# Mutations in an antibody Fv against Tatumella ferrous iron transport protein A

Target sequence: MPVKPFCRYRIRAISPQTPPAFRQKLFSLGLLPGAEFDVVRVAPLGDPLEISAPTMTIMLRRRDLALLQLEPLPVSEGSPSA

Starting Fv (heavy chain H: and light chain L:, each numbered sequentially): VH: QVQLVQSGAEVKKPGASVKVSCKASGYTFTNYAIHWVRQAPGQGLEWMGYILPLNGSQKYNEKFRGKATMTSDTSASTAYMELSSLRSDDTAVYYCARSTEYGLNMGYWGQGTTVTVSS VL: DIVMTQSPSTLSASVGDRVTITCKASQDINNYLAWYQQKPGKAPKLLISDANERESGVPSRFSGSGSGTEFTLTISSLQPDDFATYFCQQDFNFPWTFGQGTKLEIK

Backbone model:
Amino acid sequence: MPVKPFCRYRIRAISPQTPPAFRQKLFSLGLLPGAEFDVVRVAPLGDPLEISAPTMTIMLRRRDLALLQLEPLPVSEGSPSA
Amino acid sequence: QVQLVQSGAEVKKPGASVKVSCKASGYTFTNYAIHWVRQAPGQGLEWMGYILPLNGSQKYNEKFRGKATMTSDTSASTAYMELSSLRSDDTAVYYCARSTEYGLNMGYWGQGTTVTVSS
Amino acid sequence: DIVMTQSPSTLSASVGDRVTITCKASQDINNYLAWYQQKPGKAPKLLISDANERESGVPSRFSGSGSGTEFTLTISSLQPDDFATYFCQQDFNFPWTFGQGTKLEIK
């Protein structure tokens, strides 16, 4: 499923083919398995996406997000973080 | 080598609380979720939830919401689970477990902490 | 909650046997299933994730298969170290749930 603006996702897994440097970047952003993030907006051409990650907001391309196994979360009634 | 070492066995009376610790070593503590799993005597396994130590985000099995509180101390590389208002049916072995390198399956386990609740 | 049902509950077998343990989910869970091994007094050990992906260091005699609602763990040639209790676990939807376990005993 393509990632949509104004939706929330949980990371189920990171592809083992992910370059080590990029994997370290994802971890520094708090984008690790179990983490949740919001897609805040999509740039006018449909790429890149503005991601509200746990540690900061960042722009990621759809090809970068393809390295993540994502599950969409229900609107507004997702599990609360503590 | 990834290692999770849990605090020792506890014997408690009904109504008390207990806090189990899980000290991690051999990896970057904030890079992986820590799960808690219980196993009552002679029973199967129950997933209680996980915590992400990086920012404290948590996901609980709703059965244990209000009973269990998961926290972590990044400076000590230690996760905690507190059980409140203990009852005899809280008697179990409690395990902590770290996620696998690429996903959320429970790849590395602590040795377990036996909590016994009796009058 | 997704109910995971294992069969059989107890299985007696001899060293060298081929054994199969079945896990049935109460709904379609795609391939989001793991298998764990547990020996008495020890923590569980993850054997297989994503229905068929063997974890590092797990002997090749262990294999998993299935998708949707029915899954199997197969041990192709049983070794003395394999006598234990086996649990399946779904990670499709919260709360994550385990099967009740299958105890594999020496005949």
């Amino acid at each position: 499923m393509p990632v949509k603006p104004f939706c929330r996702y949980r990371i189920r897994a990171i592809s083992p083919q992910t370059p080590p440097a990029f994997r370290q970047k994802l971890f520094s952003l708090g984008l690790l398995p179990g983490a949740e993030f919001d897609v805040v907006r999509v740039a006018p051409l449909g790429d890149p996406l503005e991601i509200s990650a746990p540690t900061m907001t960042i722009m990621l391309r759809r090809r970068d997000l393809a390295l993540l196994q994502l599950e969409p979360l229900p609107v507004s009634e997702g599990s609360p973080s503590a | 080598q990834v290692q999770l070492v849990q605090s020792g066995a506890e014997v408690k009376k009904p109504g008390a609380s207990v806090k189990v610790s899980c000290k991690a070593s051999g990896y970057t503590f904030t890079n992986y979720a820590i799960h808690w799993v219980r196993q009552a005597p002679g029973q199967g396994l129950e997933w209680m939830g996980y915590i992400l130590p990086l920012n404290g985000s948590q996901k609980y099995n709703e059965k244990f919401r209000g009973k269990a509180t998961m926290t972590s101390d990044t400076s000590a590389s230690t996760a905690y689970m507190e059980l409140s208002s203990l009852r005899s049916d809280d008697t179990a072995v409690y395990y902590c477990a770290r996620s696998t390198e690429y996903g959320l399956n429970m790849g590395y386990w602590g040795q377990g902490t036996t909590v016994t609740v009796s009058s | 909650d997704i109910v995971m049902t294992q069969s059989p509950s107890t299985l007696s077998a001899s060293v060298g046997d081929r054994v199969t343990i079945t896990c049935k989910a109460s709904q379609d869970i795609n391939n989001y299933l793991a298998w764990y091994q547990q020996k008495p007094g020890k923590a569980p050990k993850l054997l297989i994730s994503d229905a068929n992906e063997r974890e590092s260091g797990v002997p090749s005699r262990f294999s998993g298969s299935g998708s949707g609602t029915e899954f199997t763990l197969t041990i192709s040639s049983l070794q003395p170290d394999d006598f234990a209790t086996y649990f399946c676990q779904q990670d499709f939807n919260f709360p994550w749930t385990f099967g009740q376990g299958t105890k594999l005993e020496i005949k």

All structures and effects on binding here are computed predictions, and none has been measured.

## H:N31F and H:E101Y

Problem: H:N31 rests against target F27, while H:E101 holds target R23 through a salt bridge, packing and a backbone hydrogen bond. What happens when both become aromatic?

Solution: The variant scores far below the parent sequence, with no reliable pose. Tyrosine cannot keep the salt bridge, but either mutation could be responsible.

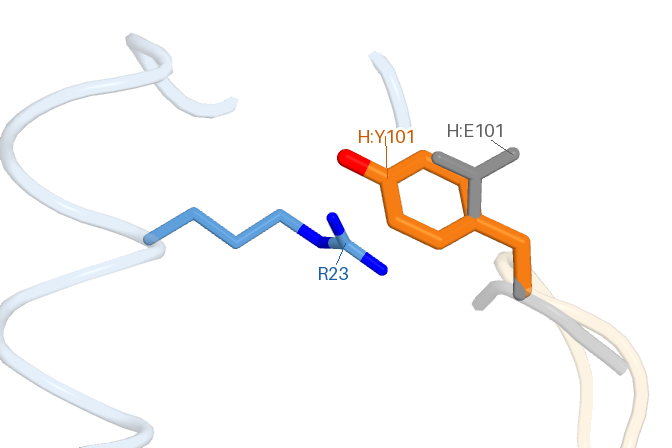
H:E101Y overlaid on the parent pose near target R23, with the old side chain gray, the new one orange and target residues blue. Each close-up shows one of several predicted models, with close polar atoms joined by dashes; the text counts only contacts that most of the models share.

## H:N31D

Problem: Aspartate keeps the shape of H:N31 but adds a negative charge. How does it fare beside target F27?

Solution: It scores far below the parent sequence, and its placement is uncertain. A charge may be poorly tolerated against this hydrophobic surface.

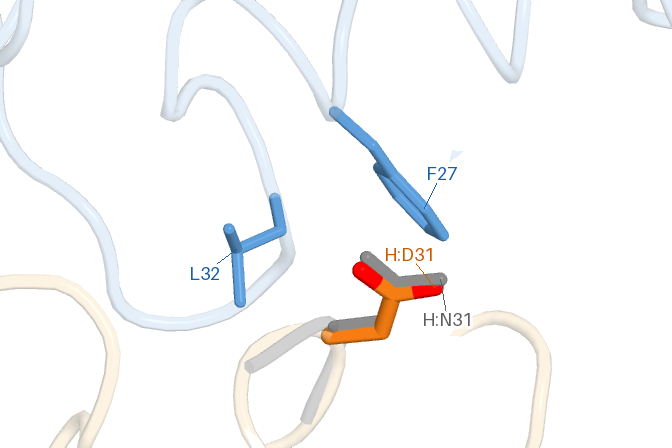
H:N31D with target F27 and L32.

## H:Y102T and L:F94I

Problem: H:Y102 makes a backbone hydrogen bond with target I14 and lies against P16 and R23; L:F94 contacts target R10. Can branched side chains replace both rings?

Solution: The pair scores far below the parent sequence. No dependable pose emerges; lost aromatic packing at either site could be the cause.

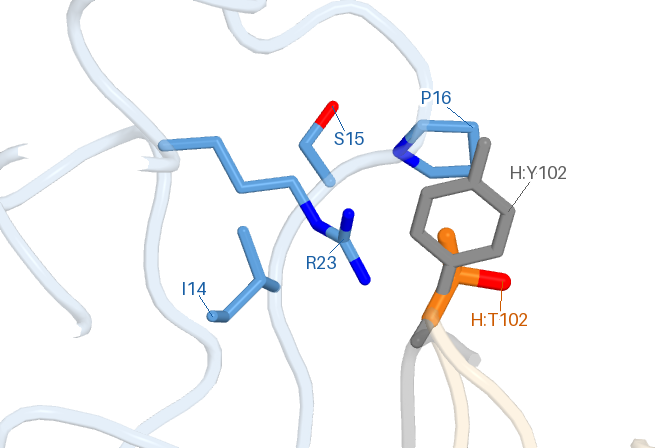
H:Y102T overlaid on the parent pose, with target I14, S15, P16 and R23.

## H:N31V and H:E101D

Problem: Valine replaces H:N31 beside target F27, and aspartate shortens H:E101, the salt-bridge partner of target R23. What follows?

Solution: This variant scores far below the parent sequence and cannot be placed reliably. The shorter acid may not reach R23, or valine may fit poorly; the effects are not separated.

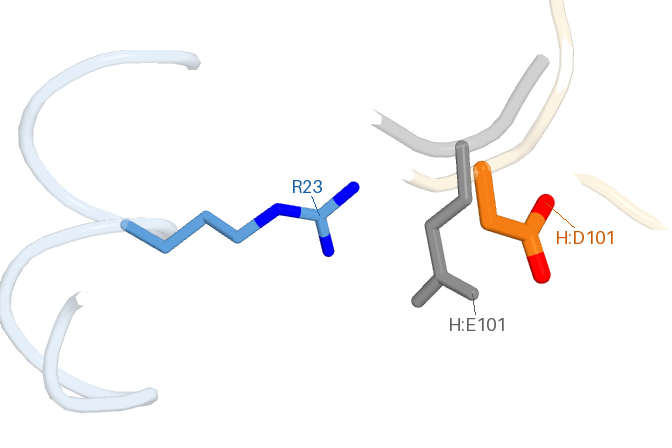
H:E101D overlaid on the parent pose, with target R23.

## L:E53T

Problem: L:E53, in CDR-L2, has no stable contact with the target. Does threonine make a difference?

Solution: The variant scores above the parent sequence, so L:E53T is carried forward. Threonine makes no stable contact either, and H:E101 loses its packing against target R23. The contacts do not explain the gain.

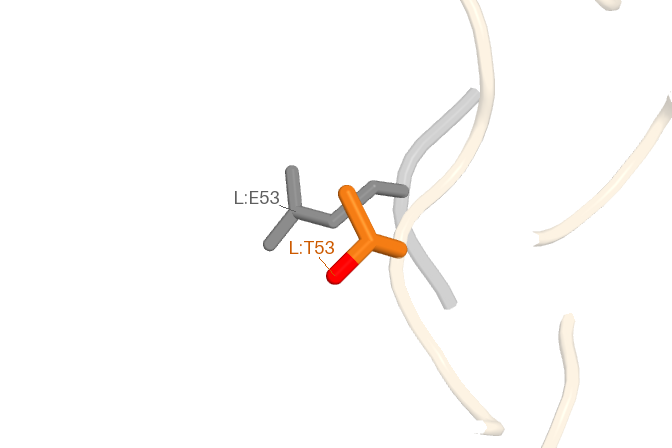
L:E53T, with no target residue close enough to draw.

## H:G103I

Problem: H:G103, in CDR-H3, only brushes target R12, A13 and P33. What does isoleucine do here?

Solution: It scores far below the parent sequence, leaving no trustworthy pose. The loop may lack room for a side chain, or need glycine's backbone freedom.

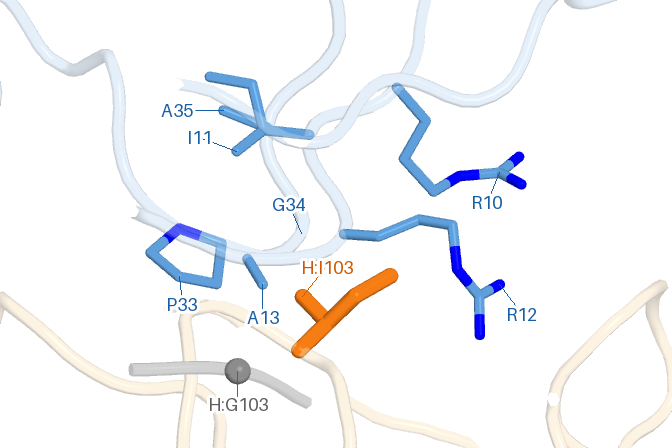
H:G103I overlaid on the parent pose, with target residues including R12, A13 and P33.

## L:Y32N

Problem: L:Y32, in CDR-L1, lies against target R12. How does the smaller, polar asparagine compare?

Solution: Asparagine scores far below the parent sequence, without a settled pose. It probably cannot replace the broad face that a ring offers arginine.

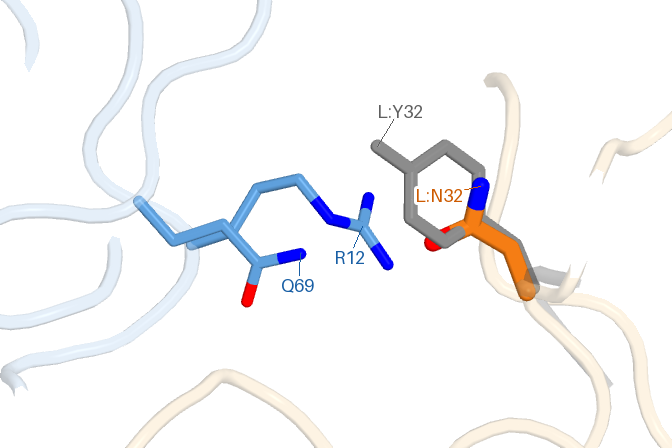
L:Y32N overlaid on the parent pose, with target R12 and Q69.

## H:Y102T

Problem: H:Y102 pairs its backbone with target I14 and rests on P16. What does threonine do when L:F94 is left intact?

Solution: Alone, this mutation also scores far below the parent sequence, and the pose is uncertain. Threonine retains the backbone groups, so the loss probably reflects the missing tyrosine side chain.

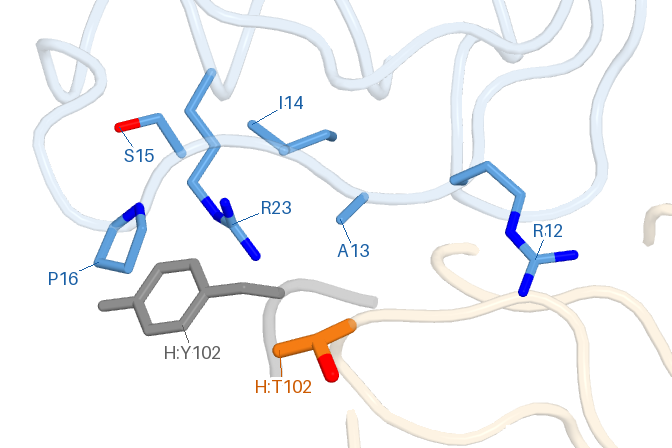
H:Y102T with target residues including I14, P16 and R23.

## L:Y32D

Problem: Aspartate replaces the L:Y32 ring beside target R12. How does trading packing for an opposite charge work out?

Solution: The trade scores far below the parent sequence and yields no reliable pose. Together with L:Y32N, it suggests that a small polar group, even an acidic one, cannot stand in for the ring.

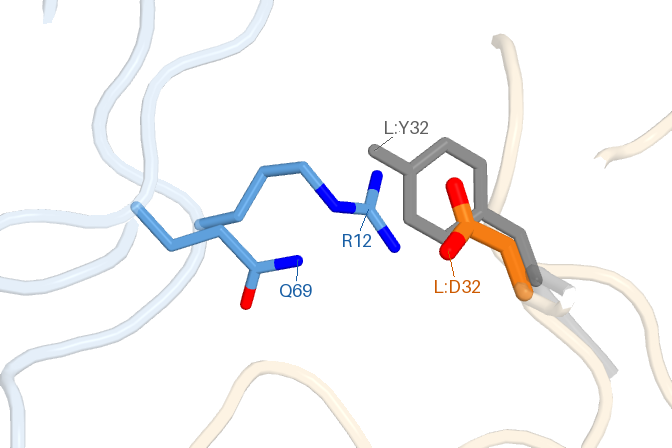
L:Y32D overlaid on the parent pose, with target R12 and Q69.

## L:Y32H

Problem: Histidine puts a smaller ring where L:Y32 meets target R12. Where does it rank?

Solution: It scores below the parent sequence, though by less than asparagine or aspartate. Histidine keeps the packing and adds a hydrogen bond to R12. The series suggests that a broad aromatic face matters more than an extra polar contact.

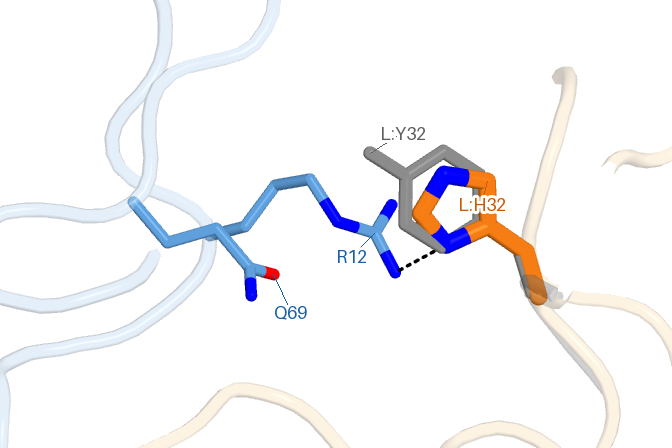
L:Y32H with target R12 and Q69.

## H:G103W

Problem: Tryptophan replaces H:G103, which grazes target R12, A13 and P33. What is the effect of a large, flat side chain?

Solution: The result scores far below the parent sequence, with no dependable placement. As with isoleucine, crowding or a distorted loop is plausible.

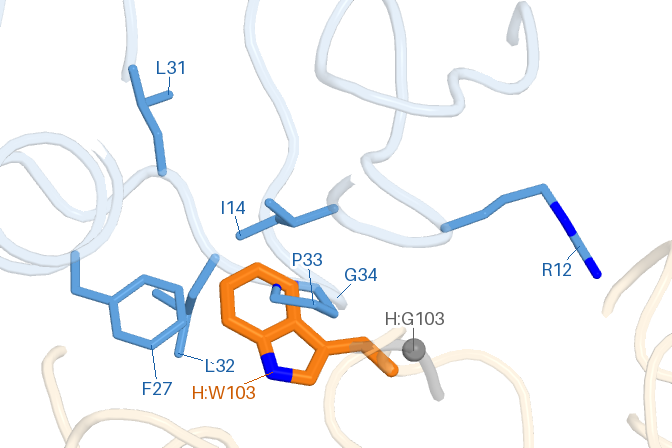
H:G103W overlaid on the parent pose, with target residues including R12, I14, F27 and P33.

## H:N31P

Problem: H:N31 contacts target F27 from CDR-H1. How does a rigid proline fare?

Solution: Proline scores below the parent sequence. It touches both F27 and L32 of the target, but H:L52 loses its packing against target G34. Proline may shift the fit; every replacement tried is consistent with a preference for asparagine's neutral amide.

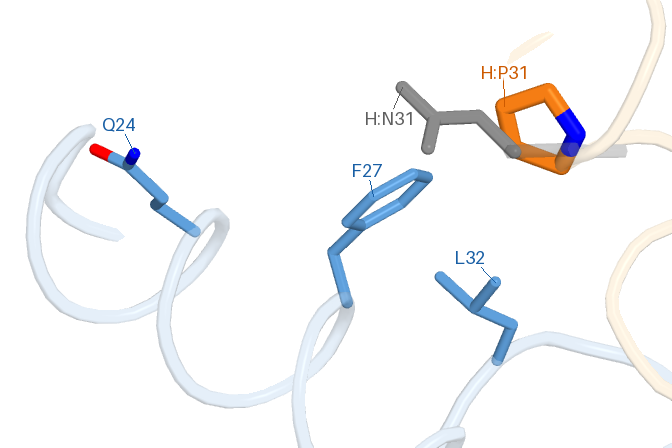
H:N31P with target Q24, F27 and L32.

## H:Y102M

Problem: Can flexible, hydrophobic methionine take over from H:Y102, which bonds to the target I14 backbone and leans on P16?

Solution: The variant scores far below the parent sequence, and its pose is unresolved. Taken with threonine, this points to a need for tyrosine's shape beyond hydrophobicity alone.

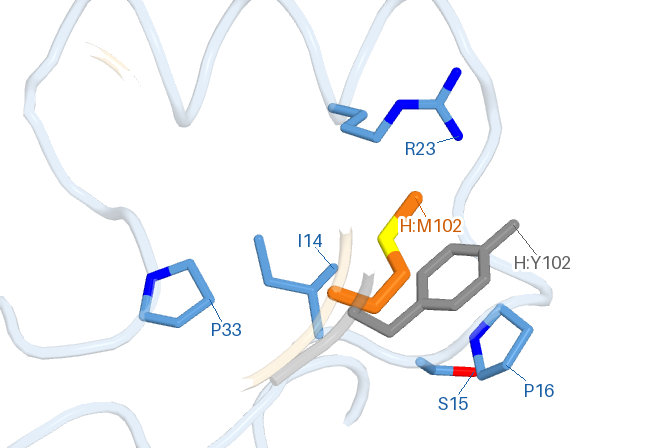
H:Y102M with target residues including I14, P16 and R23.

## L:F92K and L:F94N

Problem: In CDR-L3, L:F92 skims target E71 and L:F94 rests against target R10. What happens with lysine and asparagine in their places?

Solution: Together they score far above the parent sequence, and both are carried forward. Their own contacts are faint: L:K92 with target R12 and E71, and L:N94 with target E77. Elsewhere, H:N31 gains a hydrogen bond to target Q24, and H:K59 a salt bridge with target E36. Polar side chains may suit this charged patch and let the Fv settle differently, but neither mutation can be credited alone.

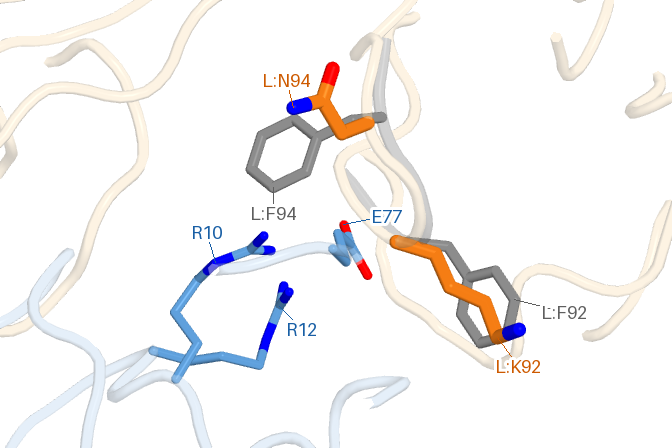
L:F92K and L:F94N with target R10, R12 and E77.

## H:L54V

Problem: In the parent sequence, H:L54 of CDR-H2 makes only glancing contact with target F27, G30 and L32. How does the shorter valine compare?

Solution: Valine scores above the parent sequence and is kept. It sits against target S28, while H:Y102 loses packing against target I14. The compact side chain may fit better against the helix bearing S28.

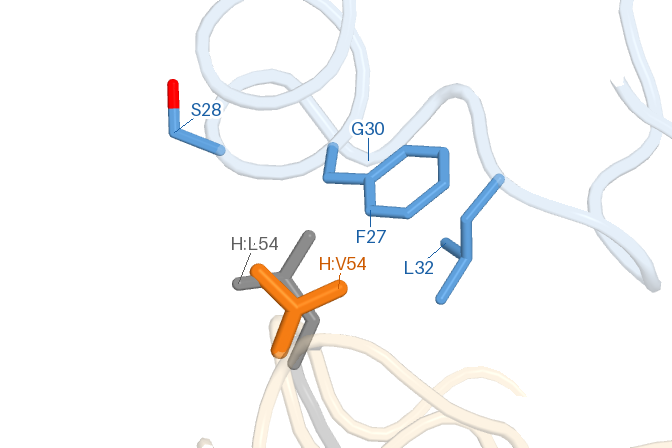
H:L54V with target F27, S28, G30 and L32.

## L:N30S

Problem: L:N30, in CDR-L1, has no lasting target contact. What does serine change?

Solution: The variant scores about level with the parent sequence and is not kept. Serine also makes no lasting contact, suggesting that this position contributes little.

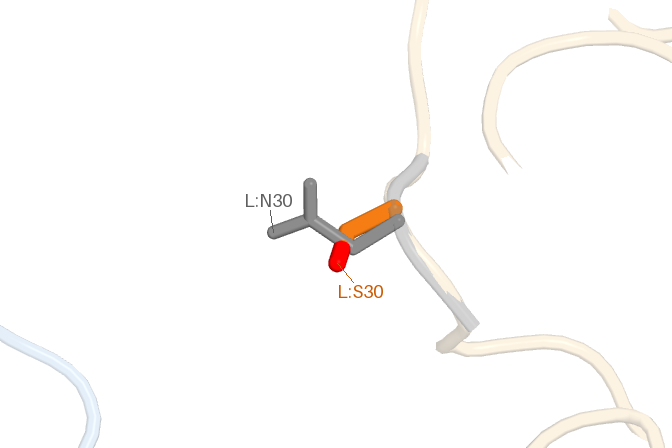
L:N30S, with no target residue close enough to draw.

## The final design and what the target favors

The best design carries L:E53T, L:F92K, L:F94N and H:L54V. It scores far above the starting Fv, and its interface is predicted with confidence.

Final sequence: VH: QVQLVQSGAEVKKPGASVKVSCKASGYTFTNYAIHWVRQAPGQGLEWMGYILPVNGSQKYNEKFRGKATMTSDTSASTAYMELSSLRSDDTAVYYCARSTEYGLNMGYWGQGTTVTVSS VL: DIVMTQSPSTLSASVGDRVTITCKASQDINNYLAWYQQKPGKAPKLLISDANTRESGVPSRFSGSGSGTEFTLTISSLQPDDFATYFCQQDKNNPWTFGQGTKLEIK

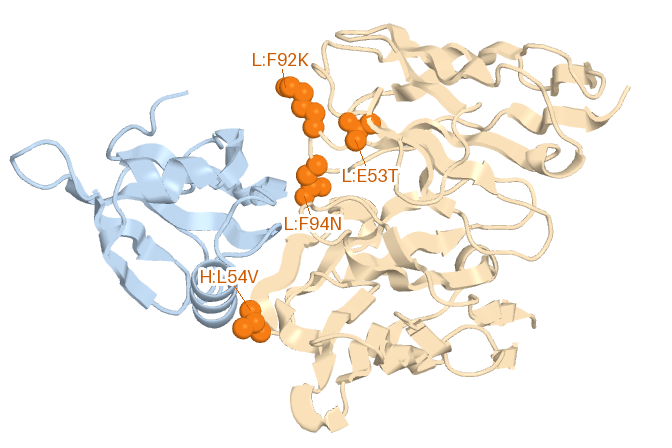
The final complex, with the target pale blue, the binder pale orange and side chains that differ from the start as orange spheres.

The predictions favor close partners for the target's R12 and R23. R12 takes the tyrosine ring of L:Y32, a salt bridge from L:D91 and a backbone hydrogen bond from H:L104. R23 pairs with the glutamate at H:E101, although that position is never mutated alone.

In CDR-H3, they favor tyrosine at H:102, beside target I14 and P16, followed by glycine at H:103. The aromatic H:Y50 and aliphatic H:L52 and H:L104 cover target P33 to A35, with alternatives untested. Along the target helix, the preferred residues are asparagine at H:31, for Q24 and F27, and compact valine at H:54, for S28. The positive H:K59 complements target E36.

The predictions also prefer lysine and asparagine together over phenylalanines at L:92 and L:94, and threonine over glutamate at L:53. They argue against bulk at H:103, an acid or proline at H:31, and giving up the tyrosine at either H:102 or L:32.